# Fitting a nanobody to the N-terminal surface of FabZ

The surface covered by this nanobody took in the target's N-terminus and the helix that follows it, the end of a second helix, and a nearby strand and loops. It mixed hydrophobic side chains with exposed backbone and acidic groups. The target was 3-hydroxyacyl-[acyl-carrier-protein] dehydratase FabZ from Chloroflexus aggregans, an enzyme of fatty acid synthesis.

Target sequence: MLSIQEIMALIPHRYPFLLVDRIVELEPGVRAVGEKLVSANEPYFQGHFPGNPIMPGVLILEALAQTGAVAALSLPEHAGKLVLFAGIDGARFKRVVRPGDTLRLEVQLERMRRGIGKGQARATVADQLACEAELLFAVTDPTK

Starting nanobody: EVQLVESGGGLVQAGGSLRLSCVASGITLGDGFNAWYRQPPGNERDWVATIVGGSTFYADSVKGRFTVSRDNAKNTLYLQMNSLEPEDTATYYCWDRESNIWGQGTLVTVSS

A model of the two together, with the target as the first chain:
Amino acid sequence: MLSIQEIMALIPHRYPFLLVDRIVELEPGVRAVGEKLVSANEPYFQGHFPGNPIMPGVLILEALAQTGAVAALSLPEHAGKLVLFAGIDGARFKRVVRPGDTLRLEVQLERMRRGIGKGQARATVADQLACEAELLFAVTDPTK
Amino acid sequence: EVQLVESGGGLVQAGGSLRLSCVASGITLGDGFNAWYRQPPGNERDWVATIVGGSTFYADSVKGRFTVSRDNAKNTLYLQMNSLEPEDTATYYCWDRESNIWGQGTLVTVSS
Repeated sequence: MLSIQEIMALIPHRYPFLLVDRIVELEPGVRAVGEKLVSANEPYFQGHFPGNPIMPGVLILEALAQTGAVAALSLPEHAGKLVLFAGIDGARFKRVVRPGDTLRLEVQLERMRRGIGKGQARATVADQLACEAELLFAVTDPTK
Repeated sequence: EVQLVESGGGLVQAGGSLRLSCVASGITLGDGFNAWYRQPPGNERDWVATIVGGSTFYADSVKGRFTVSRDNAKNTLYLQMNSLEPEDTATYYCWDRESNIWGQGTLVTVSS
């Protein structure tokens, strides 16, 4: 599996916006499976919500996107580039995620067309679906 | 400058073994992201194996038969290929992500 140091070599995200702790499965350009250990120390729990910590659904989507970015940026032709959202379709949030949960983040990439890629994304806690979506993304140079 | 040079290719009978080497110069492989790809005759380049830090990943077609490793003292990436099949016939390339440099390739031919 990829450690956090190895993930940081592949994607540019850093604390407090790096939301994947390890990668347990990787096929370059095709798929990745990541894990996130959801901790009470994470800064967004201060405001979401005071006295009732719940991981924001949009940050589960971001964690899925970062997992997909590891798969996409593992391709030689995409090394050193950025992955930006182009869209999010069909997002569903099926269970609340709290401190103490471990997210399993699964992203399957489809072939890119006209500079836009698509990924099927699922996040689970203890094998129970927490979030699913279709992620649309663009791979671009960091200086644009 | 920065160069990756593969060696160890050749003709081998099905069921045989080969060990490919990729010697780096001008860069240090270290715990970096390195990979083996192969290009079968008349086909596109396919991913074979990746090593990054202490972690390894393999294409389904080679799992259990191929092993990627790295010797930092020799600045060399290896691919141990066991139980070779005719479909493993290809030119094998090593790649370093940090420099985005490819080797020149080494030909592996597996005869039936």

Every structure and binding effect described here was predicted by computation, not measured. Residues are numbered sequentially along each chain, not by an antibody scheme.

At the outset, the binder's CDR2 lay against target M1, L2, E6, E25 and L26. Binder F33 in CDR1 and R97 in CDR3 met target L10, while binder Y37, W95 and W102 gathered around target P76. Each round began from the best design so far, called the parent sequence.

## Round 1: S55→Y

With S55→Y applied, predicted binding was greatly reduced. The CDR2 serine had rested against target M1 and hydrogen-bonded to its backbone. The tyrosine variant could not be placed reliably on the target, perhaps because a rigid ring did not fit beside the N-terminus. The parent sequence was kept.

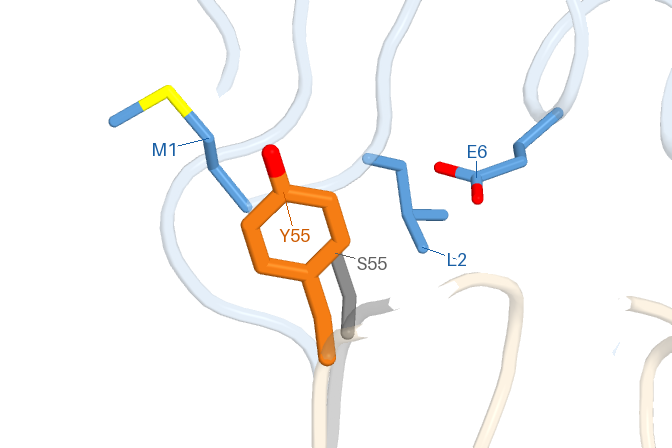
S55→Y near target M1, L2 and E6, with the old side chain in gray, the new one in orange and target residues in blue. These views use one predicted model apiece and draw its polar contacts as dashes; the discussion ignores those that don't recur across predictions.

## Round 2: V52→I/G53→M/F57→L/N100→K

The modelled interface after V52→I/G53→M/F57→L/N100→K was more stable. In CDR2, I52 still touched target E6 but reached L10 instead of L2. M53 packed against target Q5 and E6, replacing the glycine's backbone hydrogen bond to E6. L57 retained only target L26 from the phenylalanine's broader footprint, and in CDR3, position 100 went from grazing target P76 to grazing A79.

Binder S55 gained a hydrogen bond to target E6 but stopped packing on M1, and binder R97 lost its bond to the target A9 backbone. Fuller coverage of the first helix may have helped, although no mutation could be credited alone. This variant became the parent sequence.

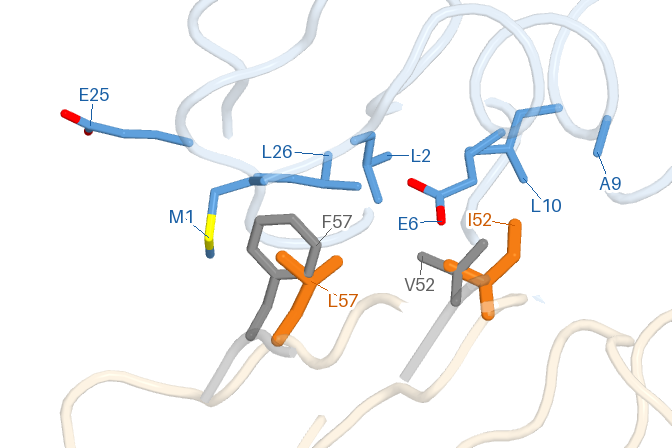
F57→L and V52→I among target M1, L2, E6, L10 and L26.

## Round 3: L29→F

After L29→F, the binder was predicted to bind about as before. Neither side chain at this CDR1 position made lasting contact with the target, so the larger hydrophobic group presumably had nothing to cover. The mutation was not carried forward.

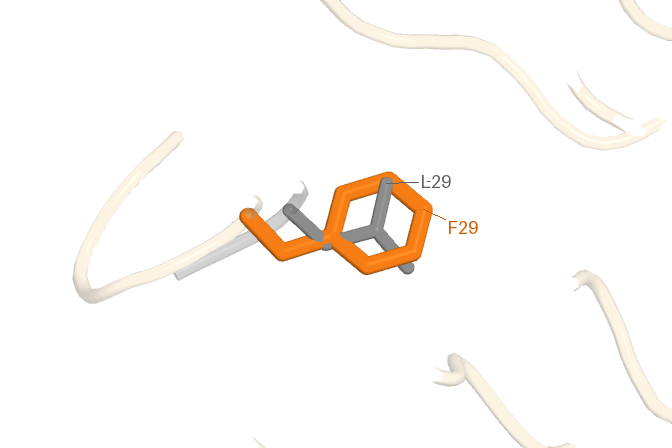
L29→F, with no target residue close enough to be drawn.

## Round 4: I52→M/G54→S/T56→L/L57→F

Relative to the parent sequence, I52→M/G54→S/T56→L/L57→F made the computed interaction much weaker. M52 added target A9 to its contacts, F57 regained target M1 and L2, and position 56 stayed off the interface. S54, however, only brushed target E6, to which the glycine backbone had been hydrogen-bonded.

Glycine allows backbone angles that other residues resist, so the loop may have been disturbed, but the cause was not isolated. Wider packing had not ensured a better prediction, and the parent sequence stood.

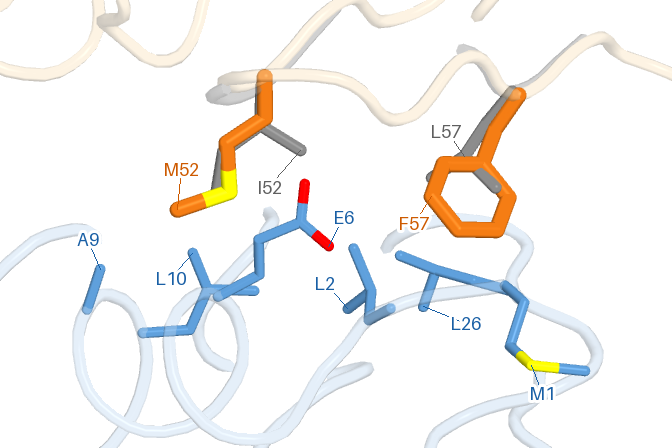
L57→F and I52→M beside target M1, L2, E6, A9, L10 and L26.

## Round 5: T56→F/R97→F

The binder with T56→F/R97→F was expected to bind far less avidly than the parent sequence, and it had no dependable modelled position on the target. Binder T56 had made no lasting contact. R97 had packed against target L10 and A79 and hydrogen-bonded to the backbone of L10 and L73. Phenylalanine's side chain cannot donate such bonds, which made position 97 the likelier cause. Both mutations were discarded.

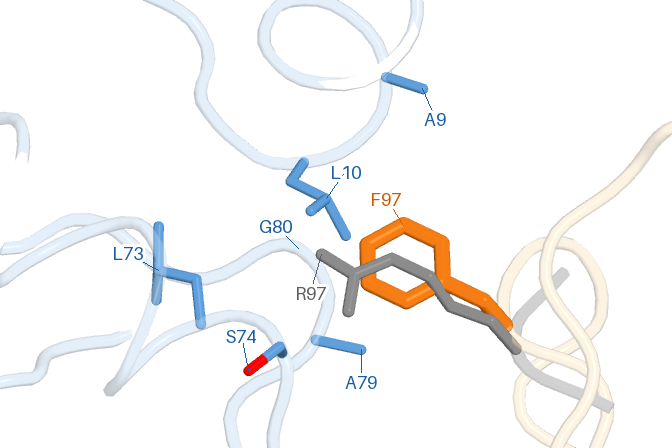
R97→F near target L10, L73, S74 and A79.

## Round 6: L57→R

With L57→R applied, predicted binding fell sharply. Leucine had lain against target L26, whereas the arginine variant gave no trustworthy complex. Although target E25 was nearby, a charged group probably suited this hydrophobic patch less well than leucine or the original phenylalanine. L57 was retained.

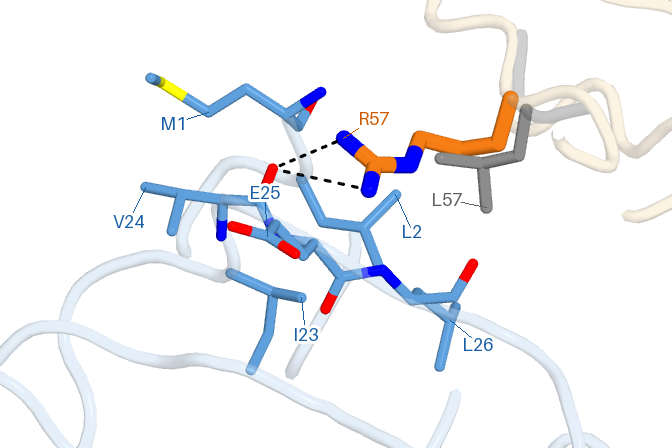
L57→R near target M1, L2, E25 and L26.

## Round 7: F33→Y

The interface after F33→Y was predicted to be much more stable. The CDR1 ring stayed on target L10 but no longer packed against S74, and binder K100 settled onto target A79. The added hydroxyl made no steady hydrogen bond to the target, so the contacts did not explain the size of the gain. Y33 entered the parent sequence.

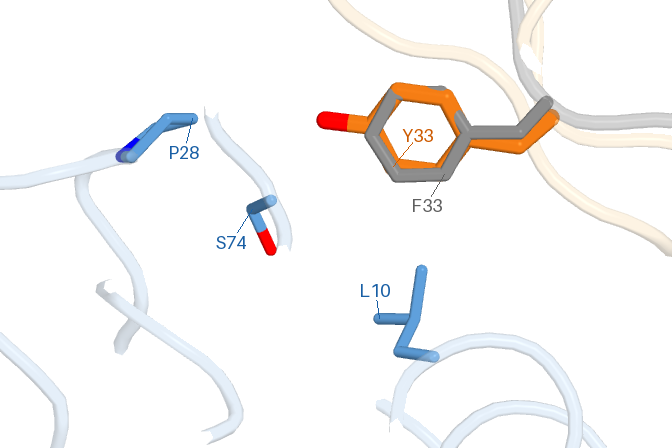
F33→Y beside target L10, P28 and S74.

## Round 8: G54→E/E98→R

After G54→E/E98→R, the binder likely bound tighter, according to the prediction. E54 preserved the backbone hydrogen bond to target E6, showing that this bond did not require glycine. Position 98 in CDR3 had no steady target contact with either charge. These contacts left the improvement unexplained, and both mutations were carried forward.

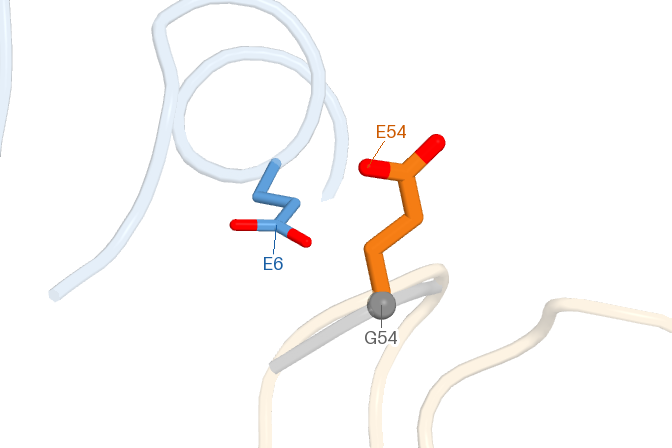
G54→E next to target E6.

## Round 9: R97→F

Relative to the parent sequence, R97→F made the modelled interaction far weaker. Phenylalanine still packed against target L10 and A79, but the hydrogen bonds to the L10 and L73 backbone were gone. Binder Y33 gained packing and a hydrogen bond at target S74, evidently without compensating.

Backbone carbonyls at helix ends often lack partners, and arginine can reach them with several donors. This single mutation suggested that those bonds mattered beyond the packing. R97 was kept.

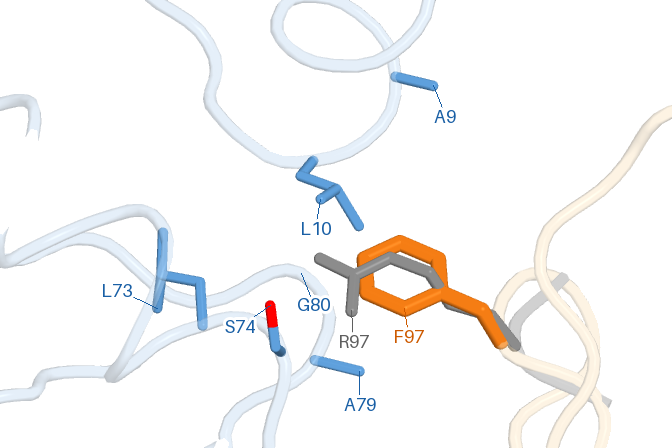
R97→F among target L10, L73, S74 and A79.

## Round 10: S55→T/R97→A

The binder with S55→T/R97→A was expected to bind much less avidly. T55 kept the serine's hydrogen bonds to target M1 and E6 and added packing on L2, but A97 was too short to stay in contact with the target. Binder Y33 again engaged target S74, while binder E54 lost its bond to target E6. Given the previous round, removal of the arginine was the probable main cause. The parent sequence was unchanged.

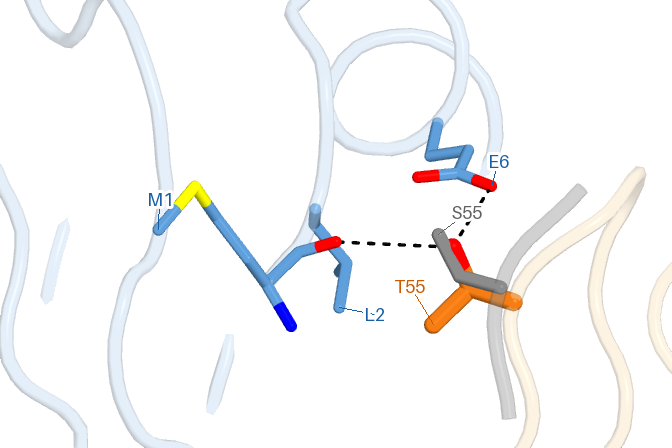
S55→T beside target M1, L2 and E6.

## Round 11: S55→D

With S55→D applied, predicted binding was reduced. Aspartate touched target E6 but brought a negative charge close to it, and the serine's hydrogen bonds to target M1 and E6 disappeared. So did the neighbouring bond from binder E54. Exchanging a hydroxyl donor for a repelling carboxylate plausibly accounted for the loss, and serine remained.

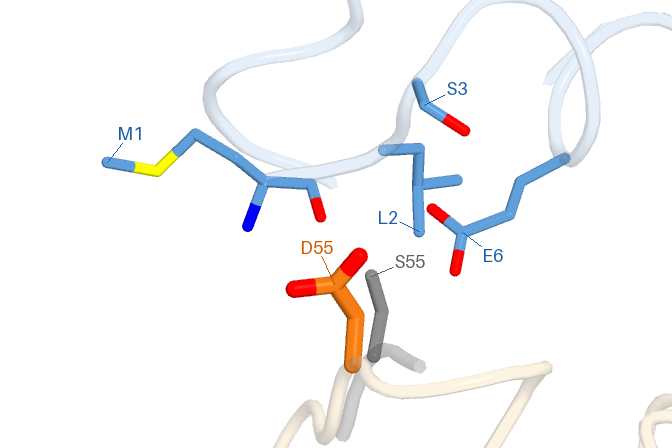
S55→D near target M1, L2, S3 and E6.

## Round 12: I52→L/S55→T

The computed interface after I52→L/S55→T was about as stable as before. Leucine covered target E6 and L10 as isoleucine had. Threonine preserved the hydrogen bonds at position 55 and also touched target L2. Its tolerance here supported the view that R97→A had driven the loss in round 10. Neither mutation was adopted.

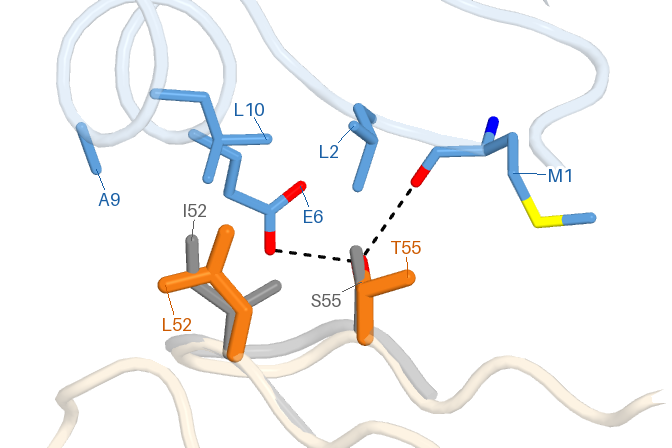
S55→T and I52→L against target M1, L2, E6 and L10.

## Round 13: Y33→W

After Y33→W, the binder was predicted to bind more loosely. Tryptophan packed against target S74 as well as L10, but binder I52 lost its own contact with L10. The larger ring may have crowded its neighbour away from that leucine. Tyrosine was retained.

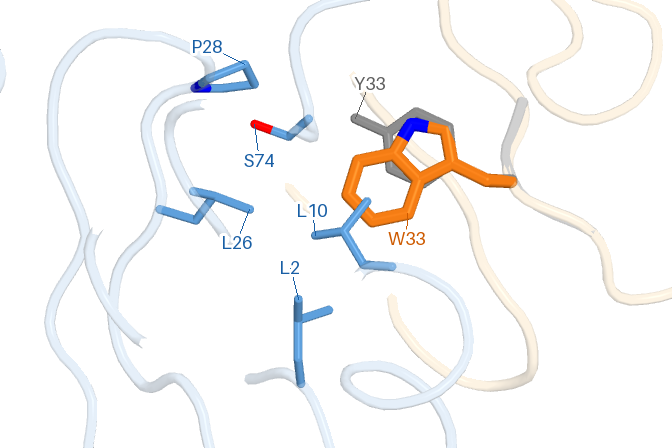
Y33→W near target L2, L10, P28 and S74.

## Round 14: M53→F/S55→A

Relative to the parent sequence, M53→F/S55→A made the predicted interaction much weaker. F53 covered target Q5 and E6, as methionine had. A55, lacking a hydroxyl, merely touched E6, and the hydrogen bonds from binder positions 54 and 55 were lost. That loss was the more apparent explanation, although a cost from the ring could not be excluded. The variant was set aside.

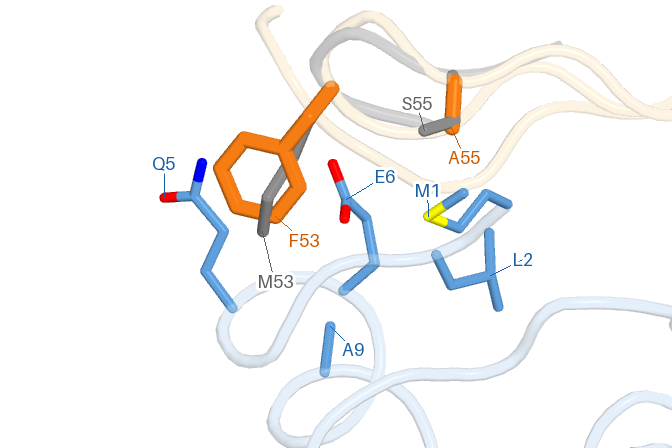
M53→F and S55→A beside target M1, Q5, E6 and A9.

## Round 15: E54→L/S55→R

The binder with E54→L/S55→R was expected to bind less avidly. R55 kept a hydrogen bond to the target M1 backbone, packed against M1, L2 and E6, and formed a salt bridge with E6. Yet the serine's hydrogen bonds to E6 were gone, and L54 lost its backbone bond and hardly reached that residue. The salt bridge apparently could not replace this close-fitting arrangement. The parent sequence stood.

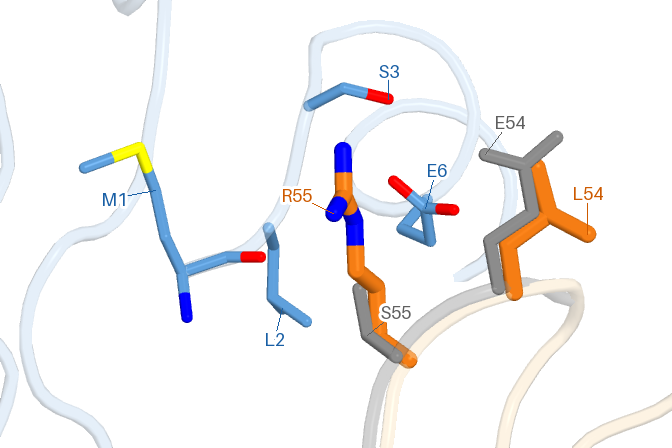
S55→R and E54→L near target M1, L2, S3 and E6.

## The resulting design

The best design came from round 8 and carried F33→Y/V52→I/G53→M/G54→E/F57→L/E98→R/N100→K. Its predicted binding was far better than that of the starting nanobody, and its interface was modelled with confidence.

Final sequence: EVQLVESGGGLVQAGGSLRLSCVASGITLGDGYNAWYRQPPGNERDWVATIIMESTLYADSVKGRFTVSRDNAKNTLYLQMNSLEPEDTATYYCWDRRSKIWGQGTLVTVSS

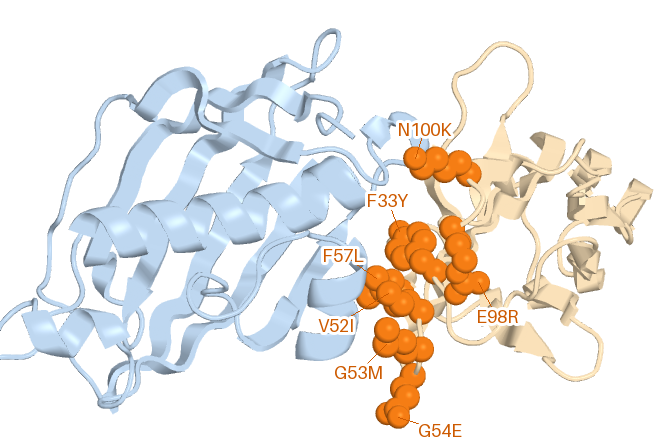
The final complex, with the target in pale blue, the binder in pale orange and side chains that differ from the start as orange spheres.

## What this target wants from a binder

The predictions favored precise hydrogen bonding flanked by hydrophobic packing. Arginine at binder position 97 served the backbone of target L10 and L73. A small hydroxyl side chain at 55, serine or threonine, served target M1 and E6, alongside a backbone bond from position 54.

Around these, the models favored tyrosine at binder position 33 and isoleucine or leucine at 52, both against target L10. They also favored a hydrophobic residue at 57 against target L26, and accommodated methionine at 53 over target Q5 and E6. Binder Y37, W95 and W102 on target P76, W47 on target E27 and P28, and a salt bridge from binder E44 to target R111 completed the interface, although none was tested by mutation.

The predictions argued against replacing R97 with a nonpolar residue, putting tyrosine or aspartate at 55, placing arginine at 57, or enlarging 33 to tryptophan. Variants that lost the hydrogen bonds from CDR2 to target E6 were consistently disfavored, even when they gained other contacts.